Researcher: The target is the phage tail assembly chaperone from Eubacteriales, and the binder is a minibinder of 63 residues.
Target sequence: MADKKSLKYFMRPEAKEEQTVFAPGPDTILGEDGKPITLEIRVLHNDHIRKLNESYRTRKMATDKKGNPIVANGVVVYKEDRDSARAARHIIAEALVYPDMKDKELQEFFNCYDMVDMVDKVFPSADEYNHVSRVVLAALGLGPAVEVEDDDEKEIGDAKN
Starting binder, the first reference: STEEEKVLLLWDMFFFFPQVAAGELSEEEIEEEIEKLEEKLKEIGGDPDEEIKIMKKILEEAQ
Every structure and every binding effect we discuss is computed from models, and none has been measured.

Researcher: The first step pairs two substitutions, W11K + E24Y. W11 is in the binder's helix 1 and E24 is in the loop after it. How does the pair fare against the starting design?

Modeller: It is disfavored by the calculation, so the starting design stays the reference. There, W11 lies against the target's A88, I91, I92, S133 and L137 and hydrogen-bonds to S133, while E24 forms a salt bridge with the target's R50. The model can't place the variant reliably, so its new contacts are unknown. A likely reason is that lysine puts a charge where a large, mostly nonpolar side chain had been. The two changes came together, so neither can be blamed alone.

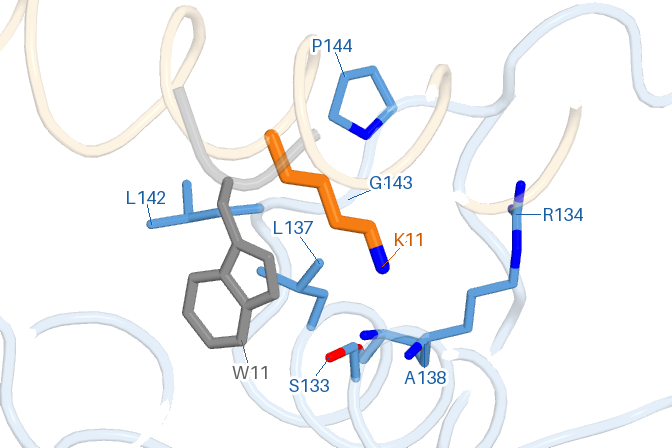
W11K, with the old side chain in gray, the new one in orange and target residues including S133, L137 and L142 in blue, the variant being laid onto the earlier design's pose. Here and below, any dashes link polar atoms that lie close in one sampled model; the text goes by what most predictions agree on, which may be fewer bonds.

Researcher: Next is L10P, a single substitution one residue before W11 in helix 1.

Modeller: Predicted binding is weaker, and the reference is unchanged. L10 rests on the target's R134, L137 and P144 in the starting design. No dependable placement comes out for the proline version. Proline can't supply the backbone hydrogen that a helix normally uses, so a disturbed helix 1 is a plausible cause, along with the loss of leucine's greasy surface.

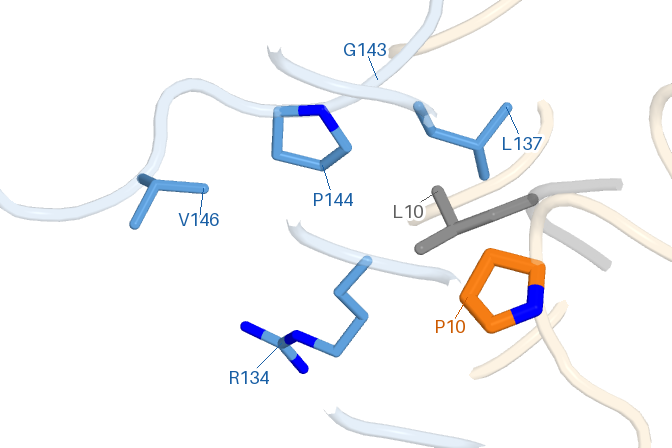
L10P, drawn with the target's R134, L137 and P144.

Researcher: W11F keeps an aromatic ring at position 11 and changes nothing else. What does the calculation say?

Modeller: Predicted affinity decreases, and the starting design is still the reference. Phenylalanine is nonpolar and aromatic, but it is smaller than tryptophan and its side chain can't hydrogen-bond to the target's S133. That may be why it falls short, although the variant's pose is too uncertain to show which contacts survive. Unlike the lysine step, this one tests position 11 by itself.

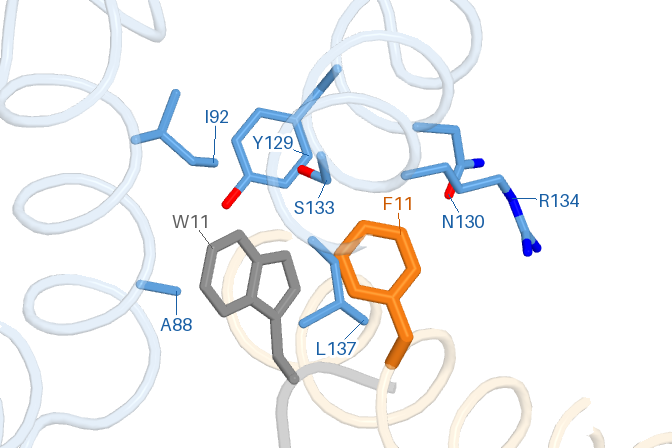
W11F, drawn with the target's A88, I92, S133 and L137.

Researcher: Now two substitutions in helix 1 together, D12P + F14Y.

Modeller: The pair is disfavored, and the reference holds. F14 sits among the target's I49, I91, L137, L140 and L142, an entirely nonpolar group. D12 makes only marginal contact with S84. Proline may disturb the helix, and tyrosine brings a hydroxyl into greasy surroundings. Either could matter, and this step can't separate them, particularly as the model doesn't settle on a trustworthy pose.

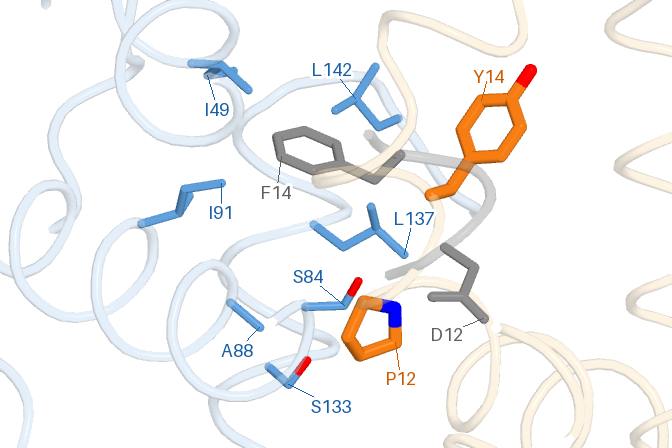
D12P + F14Y, drawn with the target's I49, S84, I91, L137 and L142.

Researcher: F14I changes position 14 alone and keeps it nonpolar. Does that suit the site?

Modeller: Not according to the model: predicted binding is weaker than the reference's, which therefore stays. Isoleucine is greasy enough for the target's I49, I91, L137, L140 and L142, but it is smaller than phenylalanine and has no ring. The inference is that this site wants the larger, flat side chain. How isoleucine would actually sit is unclear, since its modelled position isn't reliable.

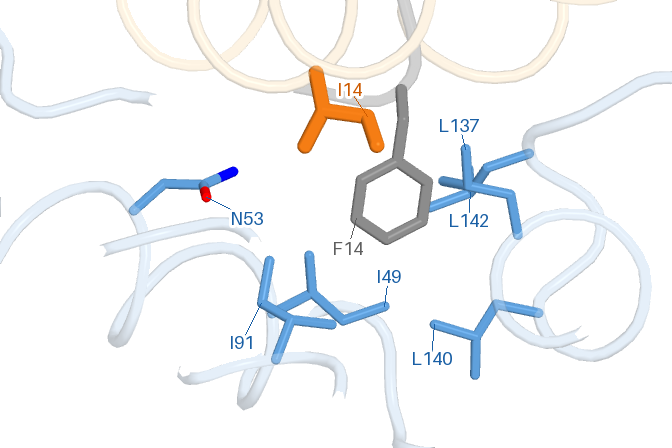
F14I, drawn with the target's I49, I91, L137, L140 and L142.

Researcher: The following step is E4F + L10E, which puts an aromatic near the start of helix 1 and a negative charge at position 10.

Modeller: Predicted affinity decreases, and the starting design is kept. E4 touches the target's A126, and L10 covers R134, L137 and P144. Glutamate at position 10 could in principle attract R134, but it would also set a charge beside L137 and P144, which may cost more. The binding pose is again unresolved, and the share of each substitution is unknown.

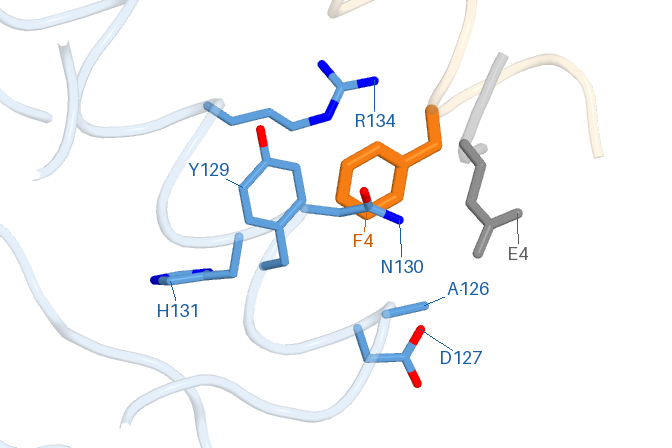
E4F, laid onto the earlier design's pose and drawn with the target's A126, N130 and R134.

Researcher: P18V + Q19R changes two neighbours near the end of helix 1. What happens?

Modeller: The pair is favored by the calculation and becomes the new reference. P18 had rested on the target's R50; V18 reaches both I49 and R50. Q19 had only grazed N53 and R82, whereas R19 forms a salt bridge with E80, though it also lies near the like-charged R57. The binder shifts in the model, and L10 no longer touches L137. The opposite charges of R19 and E80 offer a reasonable explanation, but the pair doesn't show how much each substitution contributes.

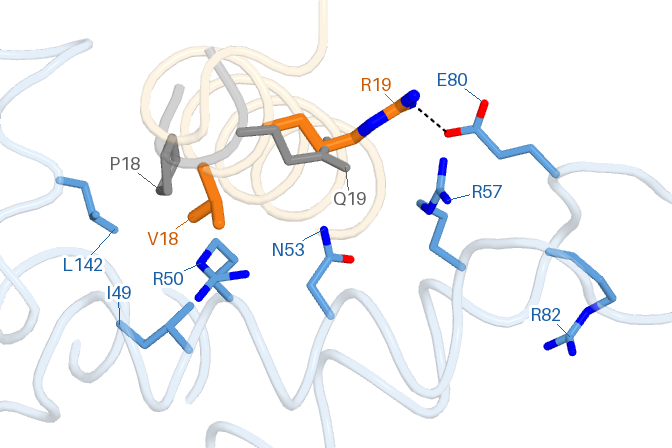
P18V + Q19R, drawn with the target's I49, R50, R57 and E80.

Researcher: With V18 and R19 in place, L8S swaps a greasy residue in helix 1 for a small polar one.

Modeller: The prediction barely moves, and the reference is retained. L8 has no lasting contact with the target, and neither does S8. A position that isn't touching the target would be expected to tolerate such a change, at least as far as binding goes.

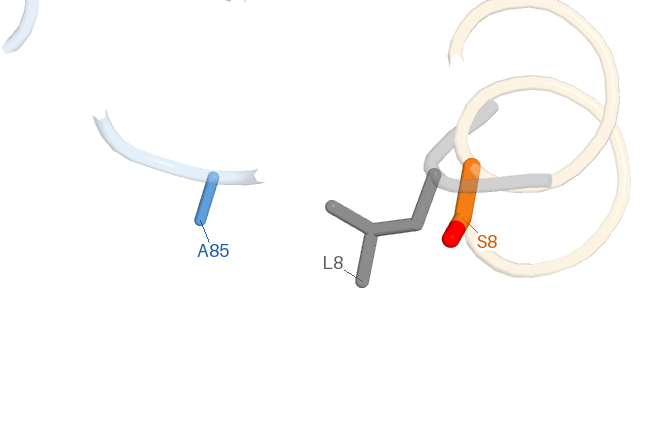
L8S, drawn with the target's A85.

Researcher: P48D lies in a loop well after helix 1. Does it matter?

Modeller: Predicted binding is stronger, so D48 joins V18 and R19 in the new reference. Yet neither P48 nor D48 holds a steady contact with the target. The binder's pose shifts, and K6 comes close to R134, which shares its positive charge and so is hardly an obvious benefit. The contacts don't explain this gain.

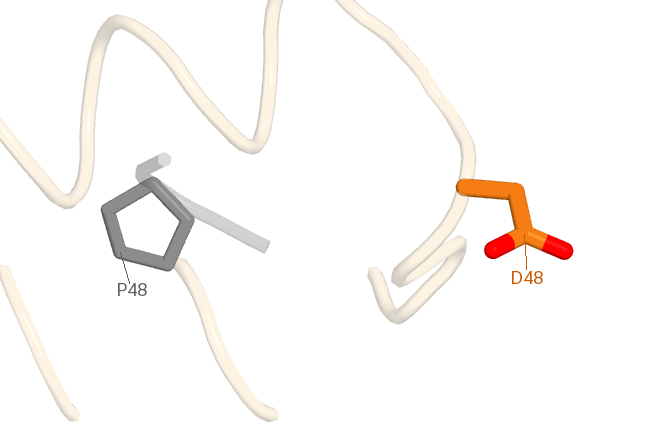
P48D, with the old binder laid onto the new pose; no target residue is close enough to be drawn.

Researcher: V7H + E24A acts on helix 1 and the following loop at once.

Modeller: Predicted affinity decreases sharply, and the reference with D48 stays. In it, V7 sits against the target's N130. E24 now has a salt bridge with R57, although it is also near the negative E54. Alanine can't form that salt bridge, and histidine is more polar than valine, so both losses are plausible contributors. The pair doesn't divide the blame, and the variant's own contacts can't be read with confidence.

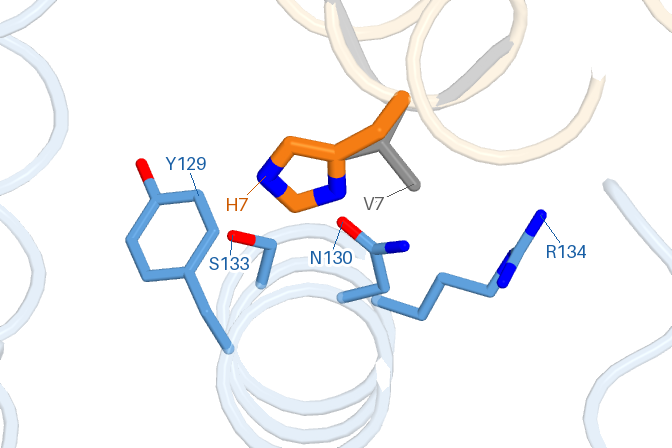
V7H, laid onto the earlier design's pose and drawn with the target's N130, S133 and R134.

Researcher: I54V is a conservative trim in helix 3, the binder's last helix.

Modeller: The calculation sees little difference, so the reference is unchanged. I54 lies against the target's A145 and V146, and V54 does the same. L10 also picks up a contact with V146. Both side chains are nonpolar and similar in size, which fits the near-even result.

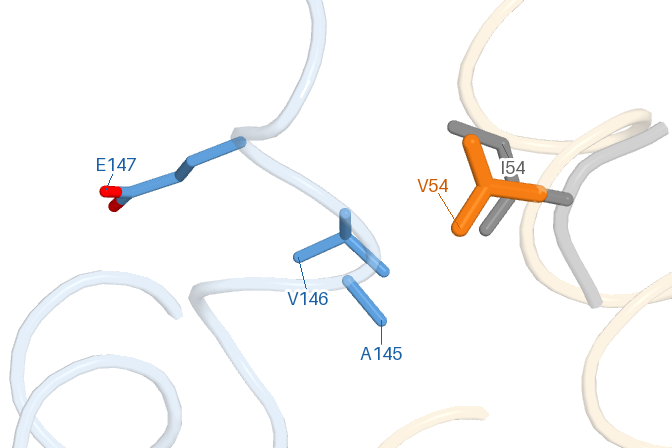
I54V, drawn with the target's A145 and V146.

Researcher: V7P + F17I returns to helix 1, with a proline at position 7.

Modeller: The pair is strongly disfavored, and the reference survives. P7 still touches the target's N130, and position 17 has no steady contact before or after. Elsewhere the pose moves: E3 gives up its salt bridge with R134, while D49 gains one with the same arginine. L10 also meets R134, and I54 reaches P144. These exchanges don't account for so large a drop. Strain from proline within the helix is a possible cause, but F17I came with it.

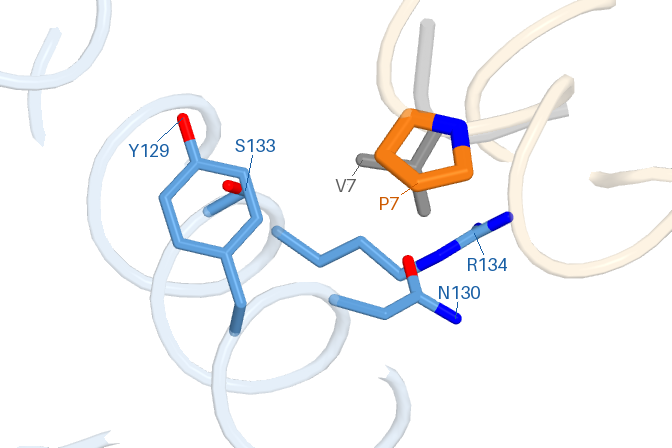
V7P, drawn with the target's N130, S133 and R134.

Researcher: V7Q tests position 7 alone, with a polar side chain that isn't charged.

Modeller: Predicted binding is weaker, despite some apparent gains, and V7 remains in the reference. Q7 touches N130 and R134 and hydrogen-bonds to S133. L10 gains R134 and L137, and L8 gains A85. In exchange, W11 loses its contact with S133, F15 loses A88, and R19 loses its salt bridge with E80. One inference is that the new polar contact doesn't repay those losses.

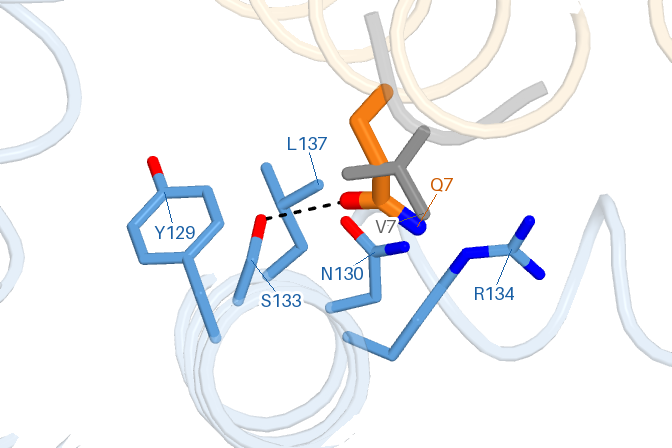
V7Q, drawn with the target's N130, S133, R134 and L137.

Researcher: F14V + E24R shrinks the side chain at position 14 and reverses the charge at position 24.

Modeller: The calculation puts this far below the reference, which stays. V14 keeps L137 and L142 but loses I49, I91 and L140, as might be expected of a smaller side chain. R24 gives up the salt bridge with R57 and sits near R50, another positive charge. L10 gains L137, D12 hydrogen-bonds to S84 and F15 touches S84, but these don't rescue the prediction. Both substitutions look costly, and their shares can't be separated.

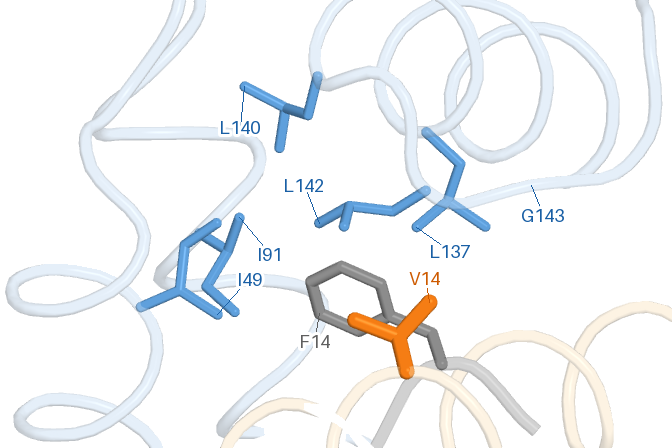
F14V, drawn with the target's I49, I91, L137, L140 and L142.

Researcher: F14Y now comes without D12P, so the tyrosine can be judged by itself.

Modeller: It is disfavored, and F14 stays in the reference. Y14 still meets the target's I49, L137, L140 and L142 but no longer I91. The pose shifts, bringing L10 to R134, a hydrogen bond from D12 to S84, and F15 to S84, while K6 moves away from R134. The likeliest reason is the added hydroxyl, a polar group among nonpolar neighbours.

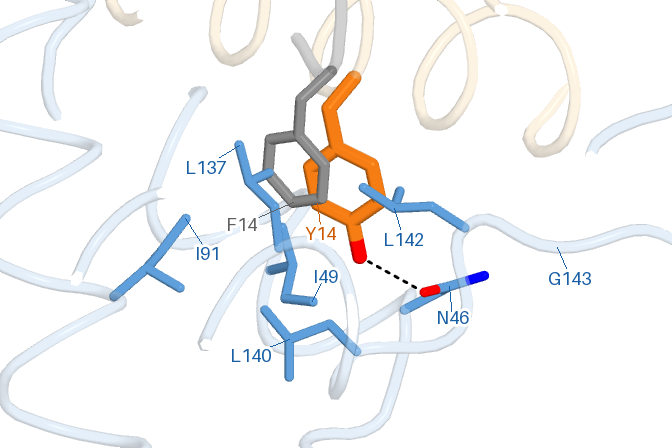
F14Y, drawn with the target's I49, I91, L137, L140 and L142.

Researcher: E4D shortens an acidic side chain near the start of helix 1 and keeps its charge.

Modeller: Predicted affinity increases, and D4 enters the reference beside V18, R19 and D48. E4 had made only fleeting contact with the target's A126 and N130, while D4 forms a hydrogen bond with N130. That more definite polar contact is a sensible explanation, though the pose also shifts.

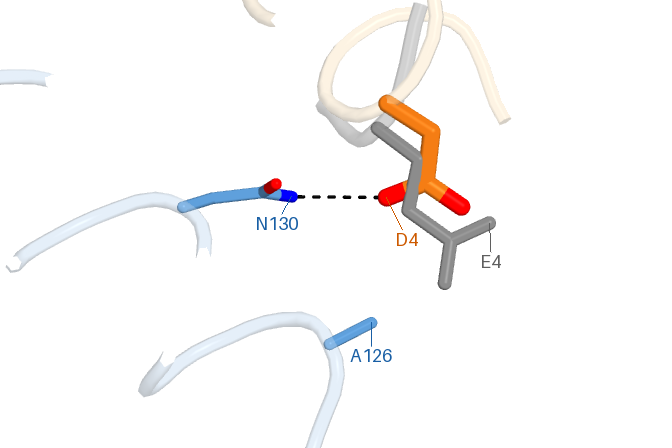
E4D, drawn with the target's A126 and N130.

Researcher: L8Q puts a longer polar side chain at the position where serine was tried.

Modeller: Predicted binding is about level with the reference, which is kept. Like L8, Q8 has no steady contact with the target. This matches the serine result and suggests that position 8 has little direct role in binding.

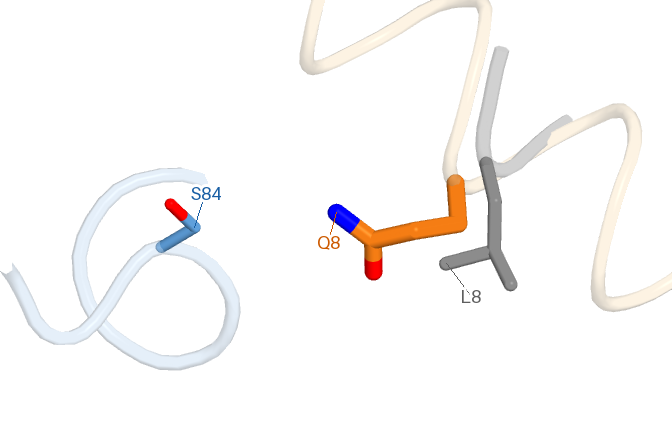
L8Q, drawn with the target's S84.

Researcher: K53N removes a positive charge from helix 3.

Modeller: Predicted binding is weaker, so K53 stays. Neither side chain holds a steady contact with the target. The one recorded change is that K6 is no longer near R134, and separating like charges shouldn't hurt. The contacts leave this result unexplained.

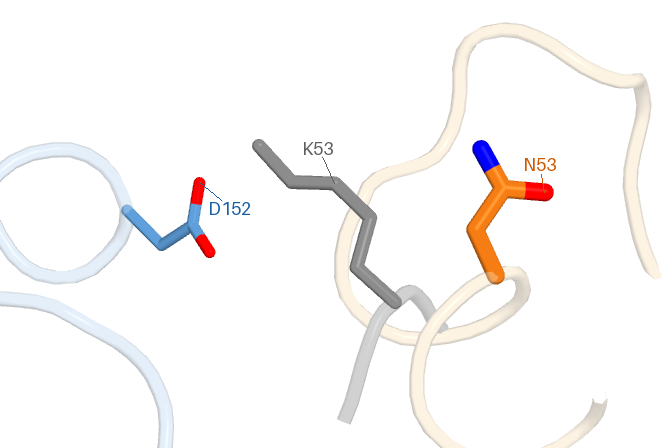
K53N, drawn with the target's D152.

Researcher: Which design stands at the end?

Modeller: The last reference, which carries P18V, Q19R, P48D and E4D. Its predicted binding is far stronger than the starting design's.
Final binder: STEDEKVLLLWDMFFFFVRVAAGELSEEEIEEEIEKLEEKLKEIGGDDDEEIKIMKKILEEAQ

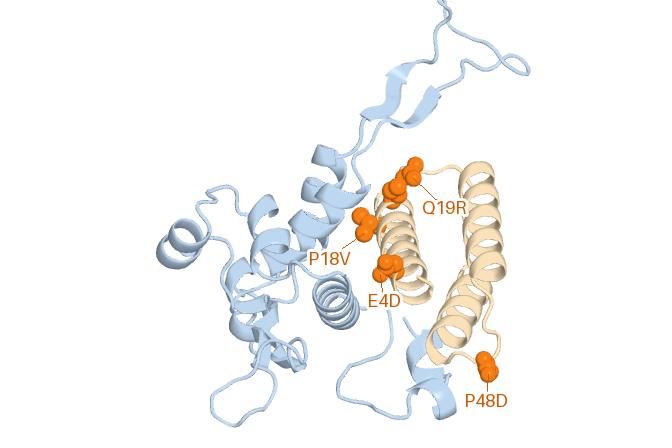
The whole final complex, with the target in pale blue, the binder in pale orange and the side chains that differ from the start as orange spheres.

Researcher: So what does this target want from a binder?

Modeller: The predictions favor a greasy, aromatic face on helix 1, edged with well-placed charges. W11 should stay tryptophan: it covers A88, I91, I92, S133 and L137 and hydrogen-bonds to S133, and even phenylalanine is predicted to be weaker. F14 should stay phenylalanine among I49, I91, L137, L140 and L142. Isoleucine and tyrosine each do worse alone, and valine does worse alongside E24R. V7 also looks best left alone: glutamine is weaker by itself, and histidine and proline fail in pairs.

Around that face, the model favors aspartate at position 4, near N130. R19 pairs with E80, but its benefit was only seen together with V18. E24 pairs with R57, and every step that replaced it did worse, though always with a second change. In the final model, E3 and E51 also form salt bridges with R134, and K57 forms one with E155.

What to avoid is proline at positions 7, 10 and 12, though only L10P was tested alone, and charge or extra polarity in the greasy center. Position 8 appears free to vary, and I54 accepts valine. P48D and K53N are a caution: both shift the prediction without a steady contact of their own, so contacts alone don't tell the whole story.